# Mutating a nanobody against an ester cyclase

Target, the ester cyclase of Saccharothrix coeruleofusca: MAQPAVPSIVEGLTAGQREAVEKLYRGVAGEFDLLDEAVTPNWSDIPAAPGQAPGPDGVKPQFAKFHQVFQDVSVTIHEVVGANGRAAVRAEIRASFTGEWMGVVGTGRECVIPIHEFHHFDGDRIATSWHMEDWLGWLRQVGTTGFTIS

Starting nanobody, numbered sequentially along the chain: QVQLVESGGGLVQAGGSLRLSCAASGRGVRLTDMGWFRQAPGKERESVAAIEVGSGTTHYADSVKGRFTISRDNSKNTVYLQMNSLKPEDTAVYYCAAIVVSIANPQLVKLYWGQGTQVTVSS

Backbone model:
Amino acid sequence: MAQPAVPSIVEGLTAGQREAVEKLYRGVAGEFDLLDEAVTPNWSDIPAAPGQAPGPDGVKPQFAKFHQVFQDVSVTIHEVVGANGRAAVRAEIRASFTGEWMGVVGTGRECVIPIHEFHHFDGDRIATSWHMEDWLGWLRQVGTTGFTIS
Amino acid sequence: QVQLVESGGGLVQAGGSLRLSCAASGRGVRLTDMGWFRQAPGKERESVAAIEVGSGTTHYADSVKGRFTISRDNSKNTVYLQMNSLKPEDTAVYYCAAIVVSIANPQLVKLYWGQGTQVTVSS
């Protein structure tokens, strides 16, 4: 008894587009040179950090700053849904919070930041991304050390 | 910007009571959590109590359960810490803290700290 395939959602990306998504998140995890292969030179990363130029050259300094604050960064892709030159991605970042950010000094505790993103492609490269992270959940993990969050 | 202003600290005898207040002000933001932390000389800052503004759910450190009560007055953006049965071990600078979200951009989440208020419990 066959289950119906999920038509086109998972199969809505070319192999190259799927590879670009994987390279993007490996870039988040610290393989910055992969960003040049993942995104277009004028890639629009929305919202942009203050002073972030378009493209991989704009984001690499931002990711480098992130890696100064967070150590042992890994990214897990949980779902990719592709259709019509677009992808929706559900992923998470795991890291040790060792720096100082938003008035909180890190203790080295592991934290988890869920991320939900949408991407539009230009060919097999990502041209635009919209990103959303659970920063409130992160602050509750790290900014309120000693509180029970359940 | 958000400003947090603590008041109510002072010197009190062991077994006594104090009530701390923290008034929050700021435009274009929503407070999601408020709480109290304390730092004794030579020790790391530790959480004391917190309240989730929307749900009203409260959290307490084990060392203060049953003695301290956090509460809020949403009409004034004010959080209170009622401290009863005070012990010399409660001597510390008490800091108010708040997690706020920008109304215009909910991705902008930040933790703010007050200036601190000294609580001294004498034996």
């Amino acid at each position: 008894m066959a289950q119906p395939a999920v038509p086109s959602i998972v199969e809505g990306l070319t192999a190259g587009q799927r590879e670009a998504v994987e390279k993007l998140y490996r870039g988040v995890a610290g393989e910055f040179d992969l960003l040049d292969e993942a995104v277009t030179p004028n890639w629009s990363d929305i919202p942009a950090a203050p002073g972030q130029a378009p493209g991989p050259d704009g984001v690499k300094p931002q990711f480098a700053k992130f890696h100064q604050v967070f150590q042992d960064v890994s990214v897990t892709i949980h779902e990719v849904v592709g259709a019509n030159g677009r992808a929706a991605v559900r992923a998470e970042i795991r890291a040790s919070f060792t720096g100082e950010w938003m008035g909180v000094v890190g203790t080295g505790r592991e934290c988890v930041i869920p991320i939900h993103e949408f991407h539009h492609f230009d060919g097999d490269r990502i041209a635009t991304s919209w990103h959303m992270e659970d920063w409130l959940g992160w602050l509750r993990q790290v900014g309120t050390t000693g509180f029970t969050i359940s | 910007q958000v400003q947090l202003v603590e008041s109510g600290g002072g010197l009190v005898q062991a077994g006594g009571s104090l009530r701390l207040s923290c008034a929050a002000s700021g435009r274009g933001v929503r407070l999601t959590d408020m709480g109290w932390f304390r730092q004794a000389p030579g020790k790391e800052r530790e959480s004391v109590a917190a309240i989730e503004v929307g749900s009203g759910t409260t959290h307490y450190a084990d060392s203060v359960k049953g003695r301290f009560t956090i509460s809020r007055d949403n009409s004034k953006n004010t959080v209170y810490l009622q401290m009863n049965s005070l012990k010399p071990e409660d001597t510390a600078v008490y800091y108010c803290a708040a997690i706020v979200v920008s109304i215009a951009n909910p991705q902008l989440v930040k933790l703010y700290w007050g200036q601190g208020t000294q609580v001294t419990v004498s034996s």

All structures and binding effects here are computed rather than measured, and may be mistaken.

## Variant 1: I99A + Q107E + L111Q

Three CDR3 mutations shortened one hydrophobic side chain, added an acid and made a leucine polar. The starting nanobody, which served as the working design, could not be placed reliably on the target, so the old residues had no assignable partners.

The variant ranked worse and was discarded. Its placement was also uncertain, leaving no contacts to explain the decline.

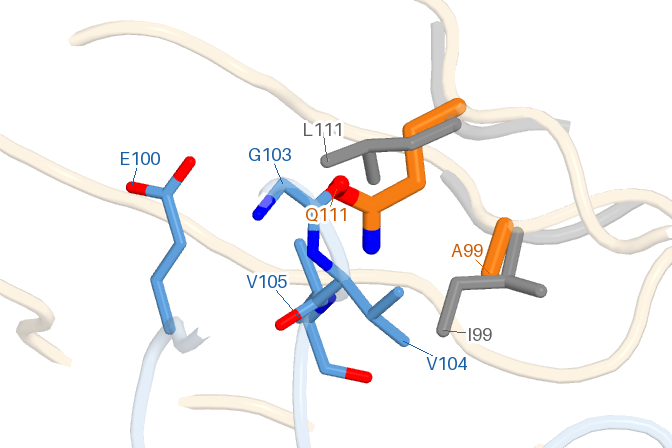
L111Q and I99A near target E100, G103 and V104, with the old binder laid onto the new pose, old side chains in gray, new ones in orange and target residues in blue. Each close-up shows one of several predicted models, with close polar atoms joined by dashes; a bond that most other predictions lack is treated as absent in the text.

## Variant 2: T32I + D33E

In CDR1, a small polar residue became hydrophobic and the neighboring acid was lengthened. Neither T32 nor D33 had an established partner.

The pair was predicted to be neutral. The binding mode remained unresolved, and the starting sequence was retained.

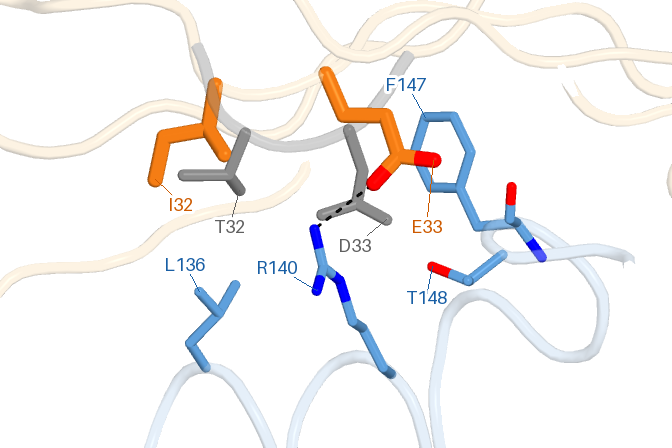
D33E and T32I with target L136, R140 and F147.

## Variant 3: H59I + I99L

This variant made CDR2 position 59 aliphatic and moved the side-chain branch at CDR3 position 99. The contacts of both old residues were unknown.

The mutations were predicted to be deleterious and were dropped. Without a dependable model of the complex, no structural cause could be given.

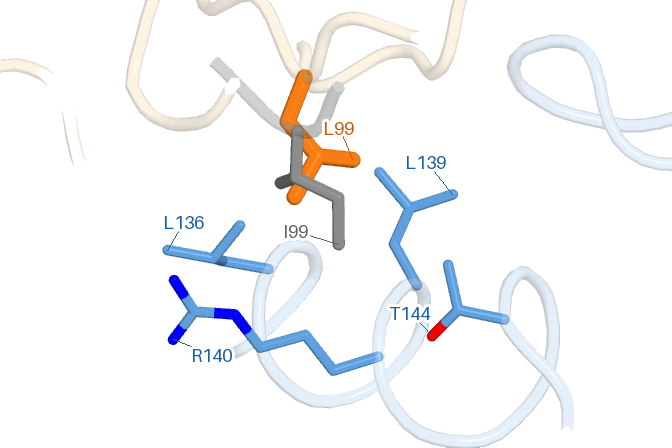
I99L with target L136, L139 and R140.

## Variant 4: D33Y + Q107F + L111K

Aromatic rings replaced D33 in CDR1 and Q107 in CDR3, while a lysine replaced L111. The old residues still had no defined place on the target.

This combination ranked worse. It too lacked a convincing orientation that might explain the result, and the working design stayed unchanged.

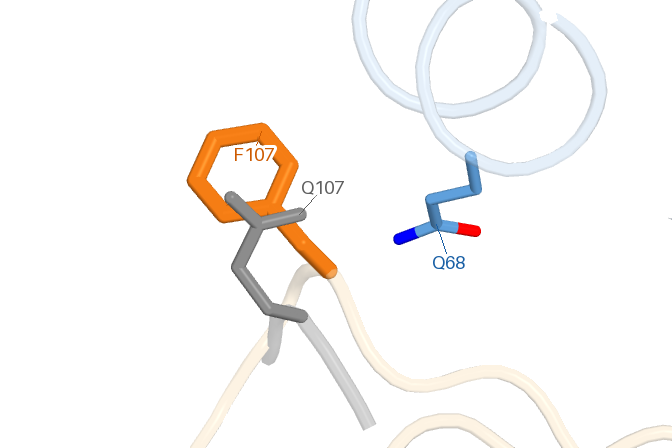
Q107F near target Q68, with the old binder laid onto the new pose.

## Variant 5: E52Q + L108F + L111M

E52Q removed a negative charge from CDR2. In CDR3, one leucine became aromatic and another became a flexible, unbranched methionine. None of the old residues had known contacts.

The variant was predicted to bind far better and became the working design, now with a defined interface. Binder M111 formed a backbone-to-backbone hydrogen bond with target M102 and lay against target V104, G143 and T144. Binder Q52 only grazed target R140, and binder F108 had no consistent partner.

Methionine may have suited the space between the target's loop and helix because it can bend to fit a nonpolar surface. Its contacts made it a plausible contributor, but the gain belonged to the three mutations together.

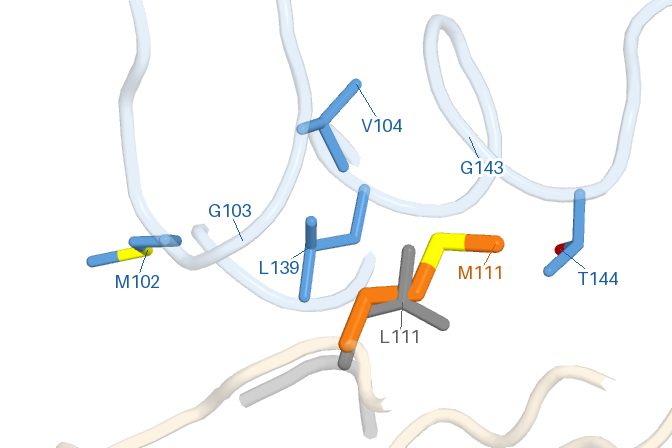
L111M with target M102, V104, G143 and T144.

## Variant 6: A50K + K110R

Binder A50 in CDR2 made only marginal contact with target T144, while binder K110 in CDR3 rested on target M102. The mutations added one positive charge and gave another a broader head group.

They were predicted to be beneficial, and both were carried forward. Binder K50 now lay against target T144, and binder R110 covered target G103 as well as M102. Binder Q107 lost a hydrogen bond to the backbone of target H131.

The larger side chains may have buried enough surface to offset that loss. Arginine's flat guanidinium group can lie close to the backbone exposed at a glycine.

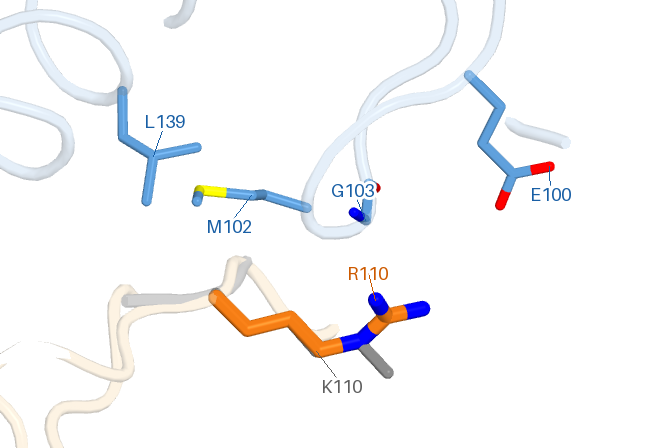
K110R with target E100, M102 and G103.

## Variant 7: D33N + I99Y + R110Y

Binder D33 pressed against target R140 and formed a salt bridge with it. Binder I99 met target L139 and R140, and binder R110 covered the target's M102–G103 loop. This variant neutralized the acid and put tyrosines at both CDR3 positions.

It ranked far worse and was rejected, with no reliable placement remaining. Asparagine cannot form a salt bridge, and the rigid rings may have fitted poorly, but these effects could not be separated.

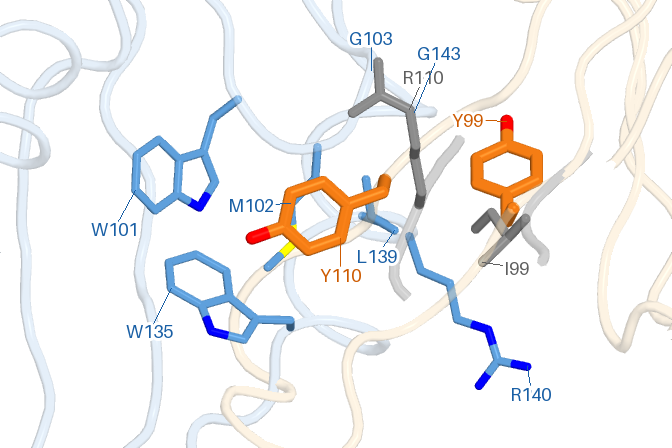
R110Y and I99Y near target M102, G103, L139 and R140, with the variant laid onto the earlier design's pose.

## Variant 8: Q107E + V109P

In CDR3, Q107 contacted target P47 and M132, and V109 sat against target W135, L136 and L139. The mutations introduced a charge at the first position and a backbone constraint at the second.

The pair was predicted to be severely damaging and was not kept. The complex lost its defined arrangement. A carboxylate beside nonpolar residues may have been costly to strip of water, or proline may have disturbed the loop.

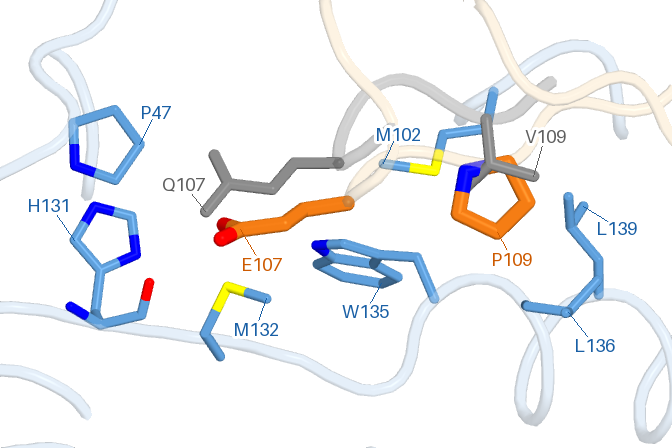
V109P and Q107E near target P47, M132, W135 and L139, with the variant laid onto the earlier design's pose.

## Variant 9: T32I + V109P

V109P was now paired with a hydrophobic substitution in CDR1. Binder T32 only brushed target L136 and R140, while binder V109 contacted target W135, L136 and L139.

This variant was predicted to bind better and became the working design. Binder I32 settled against target L136, and P109 kept the valine's partners. Binder F108 gained contact with target P47 and W135, while binder D33 kept its salt bridge to target R140 but lost its close packing there.

Isoleucine probably matched the leucine surface better than threonine, and proline may have steadied CDR3. Proline was evidently acceptable in this setting, which cast suspicion on Q107E in variant 8, although T32I could also have compensated for it.

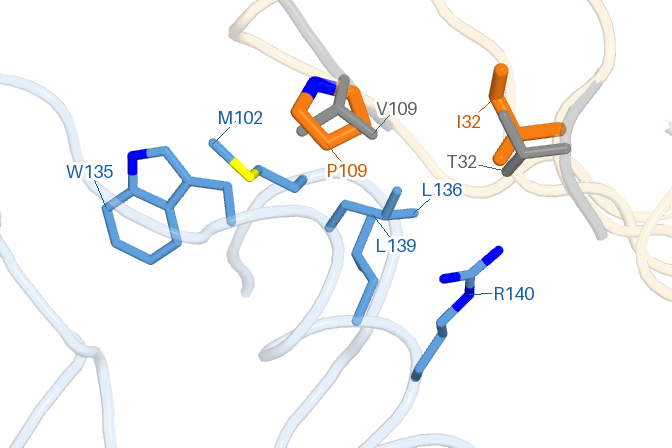
V109P and T32I with target W135, L136 and L139.

## Variant 10: D33E + R110D

One mutation lengthened the CDR1 acid paired with target R140. The other shortened and reversed the charge of binder R110, which lay over target M102 and G103.

The variant ranked far worse and was set aside. The nanobody shifted on the target. Binder E33 preserved the salt bridge, but D110 only skimmed target M102 and L139.

Lost coverage of the loop was a likely cost, possibly compounded by placing an acid near target E100. The longer acid at binder position 33 could also have contributed to the shift.

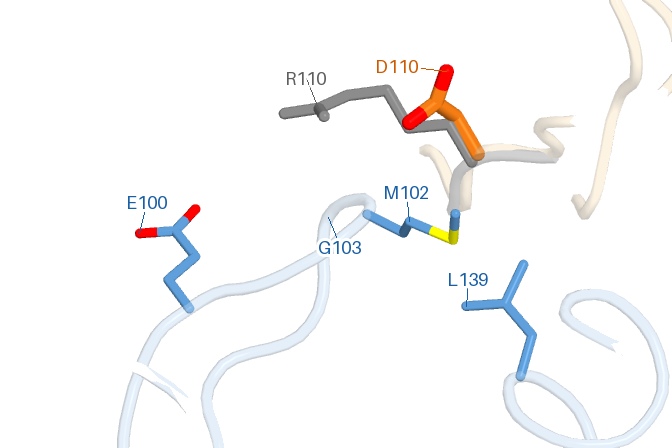
R110D with target E100, M102, G103 and L139.

## Variant 11: Q107N + M111L

Binder Q107 touched target M132. Binder M111 hydrogen-bonded through its backbone to target M102 and rested on target V104. Both CDR3 residues were exchanged for shorter relatives.

These conservative mutations were predicted to be strongly deleterious and were discarded. Binder N107 and L111 kept the same partners, including the hydrogen bond, so the contacts did not explain the loss.

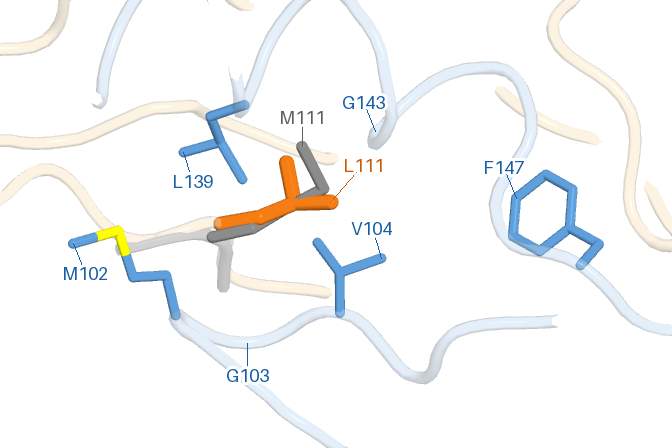
M111L with target M102, V104 and F147.

## Variant 12: K50A + P109A + M111L

Binder K50 now stood near the like charge of target R140, and binder P109 lay on target W135, L136 and L139. Both became alanine, while binder M111, beside target M102 and V104, became leucine.

The variant was predicted to bind far worse and was rejected. It had no trustworthy binding mode. Any relief of charge repulsion was apparently outweighed, perhaps by lost packing and a less constrained CDR3.

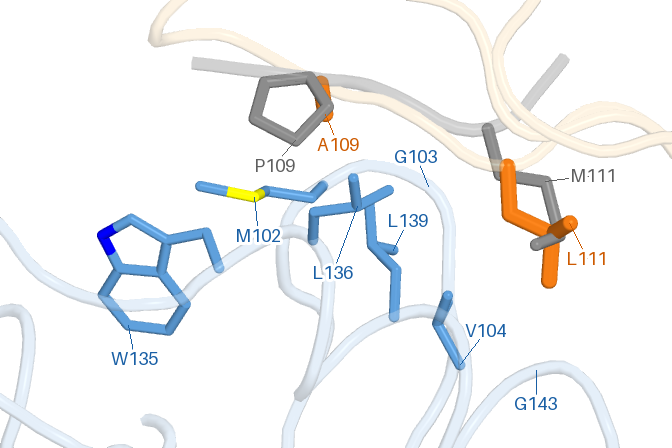
M111L and P109A with target M102, V104, W135 and L139.

## Variant 13: I99G + R110L + M111L

In CDR3, I99 contacted L136 and L139 of the target helix, while R110 and M111 held the target's M102–V104 loop. The first lost its side chain, and the other two became leucines.

This set ranked far worse, leaving the working design unchanged. The nanobody adopted a different orientation, in which none of the mutated residues contacted the target consistently. Altering the helix and loop contacts together probably removed too much support for the earlier arrangement.

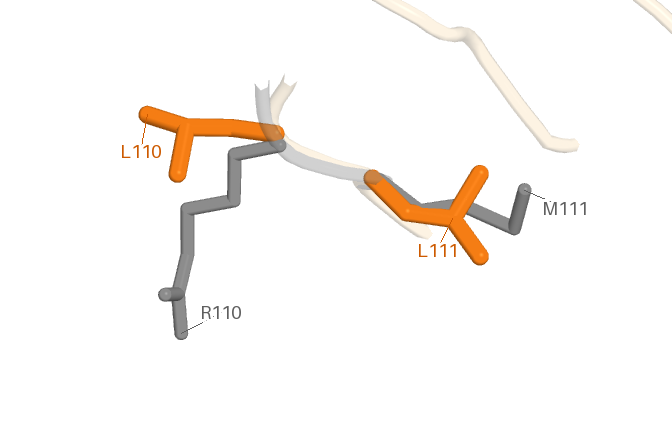
M111L and R110L, with the old binder laid onto the new pose and no target residue close enough to be drawn.

## Variant 14: R110Q + M111L

Binder R110, over target M102 and G103, became a neutral glutamine. Binder M111, next to target M102 and V104, again became leucine.

The pair was predicted to be highly damaging and was dropped. Binder Q110 reached target M102 but no longer G103, while L111 retained the methionine's contacts.

Reduced loop coverage may have mattered. M111L had also appeared in each of the last four large declines, suggesting a preference for methionine, though it was never tested alone.

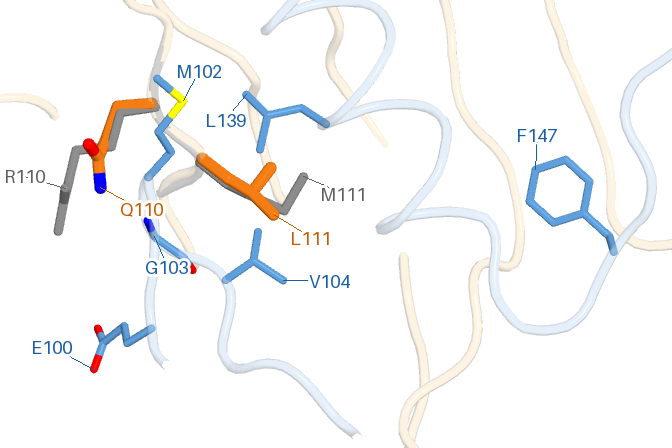
M111L and R110Q with target M102, G103 and V104.

## Variant 15: D33W + M111Y

Large aromatic residues replaced binder D33, the salt-bridge partner of target R140, and binder M111, which adjoined target M102 and V104.

The variant ranked far worse and was not retained. It could no longer be positioned with confidence. Tryptophan removed the charge pairing, and tyrosine may have been too bulky and rigid for the space between the target's loop and helix.

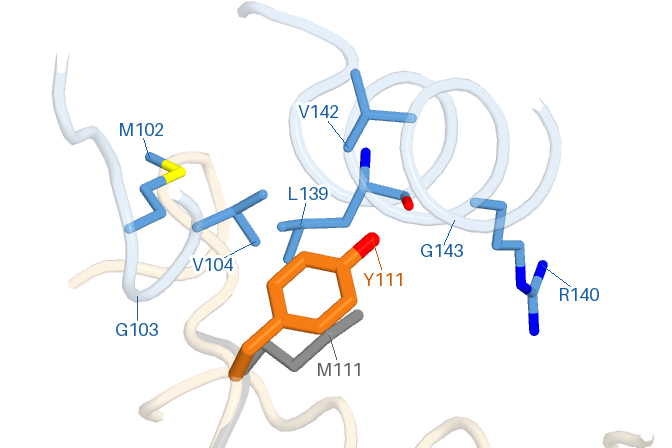
M111Y near target M102, V104 and G143, with the variant laid onto the earlier design's pose.

## Variant 16: Q52D + R110G

Binder Q52 in CDR2, which leaned on target R140, became an acid. Binder R110 lost the side chain that covered target M102 and G103.

The mutations were predicted to be deleterious and were rejected. Binder D52 formed a salt bridge with target R140, and binder P109 gained contact with target M102, but G110 only grazed target M102 and L139. Elsewhere, binder F37 parted from target G143, binder I99 from target L136, and binder E44 from its salt-bridge partner, target R109.

The new charge pair apparently could not repay these scattered losses, so its own value remained unknown.

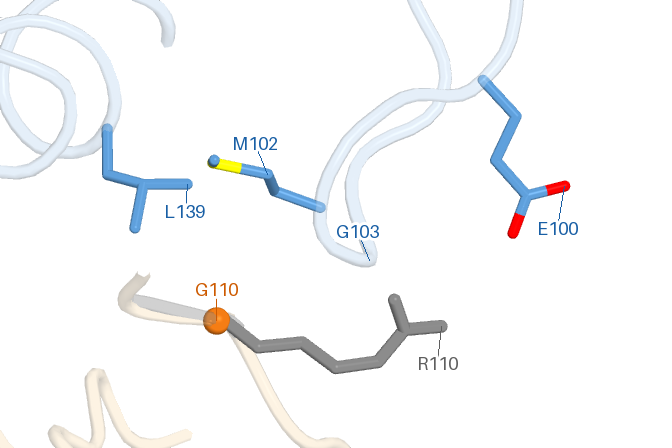
R110G with target E100, M102, G103 and L139.

## Variant 17: I99V + R110S

Both mutations shortened CDR3 side chains. Binder I99 lay against target L136 and L139, and binder R110 against target M102 and G103.

The variant was predicted to bind far worse and was discarded. Binder V99 scarcely reached the two leucines, and S110 made only glancing contact with target M102 and L139. Although binder P109 gained contact with target M102, the smaller residues probably left both the helix and the loop poorly covered.

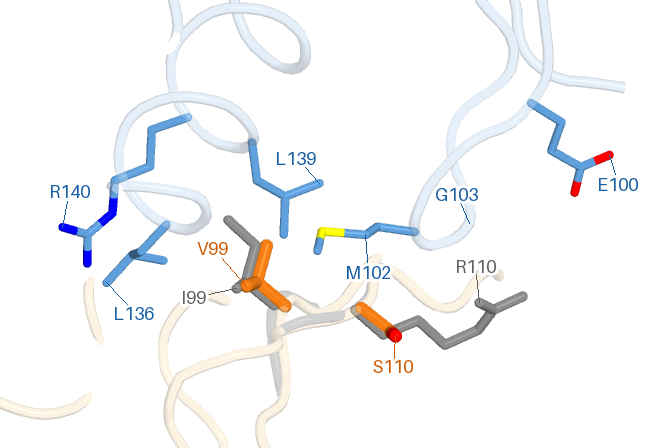
I99V and R110S with target M102, G103, L136 and L139.

## The resulting design

The best design was variant 9, which carried T32I + A50K + E52Q + L108F + V109P + K110R + L111M. It ranked far better than the starting nanobody and had a confidently predicted interface.

Final sequence: QVQLVESGGGLVQAGGSLRLSCAASGRGVRLIDMGWFRQAPGKERESVAKIQVGSGTTHYADSVKGRFTISRDNSKNTVYLQMNSLKPEDTAVYYCAAIVVSIANPQFPRMYWGQGTQVTVSS

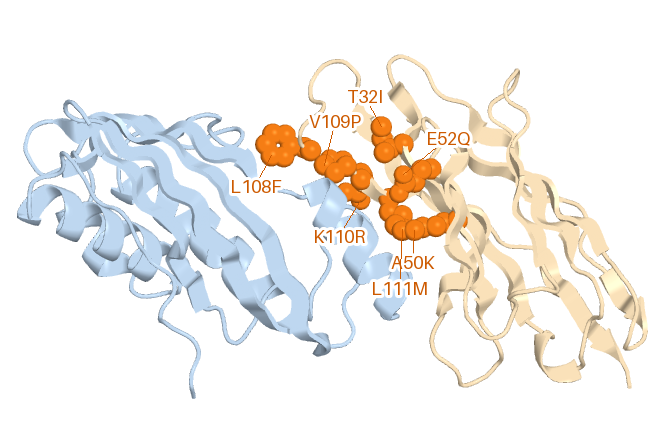
The final complex, with the target in pale blue, the binder in pale orange and side chains that differ from the start as orange spheres.

## What the predictions favored

The predictions favored nonpolar coverage of the target helix at W135, L136 and L139, supplied by binder I32, I99, F108 and P109. Valine also served at binder position 109. Next to this patch, neutral binder Q107 met target M132.

On the target's M102–V104 loop, the preferred residues were a long, basic side chain at binder position 110 and a flexible methionine at 111, whose backbone bonded to target M102. Target R140 was best matched by an acid at binder position 33, with binder Q52 alongside. The nearby positive charge of binder K50 was accommodated.

The binder's framework extended the interface. Its F37 contacted target G143 and F147, its E44 paired with target R109, and its R45 lay against target I149. Binder W113 rested on target F147 and hydrogen-bonded to the backbone of target G103. None of these framework residues was mutated.

The predictions argued against shrinking binder I99, replacing R110 with shorter or uncharged residues, removing the charge of D33, placing an acid at 107, or exchanging M111 for leucine or tyrosine. Every variant combined mutations, so these single-position preferences remained inferences.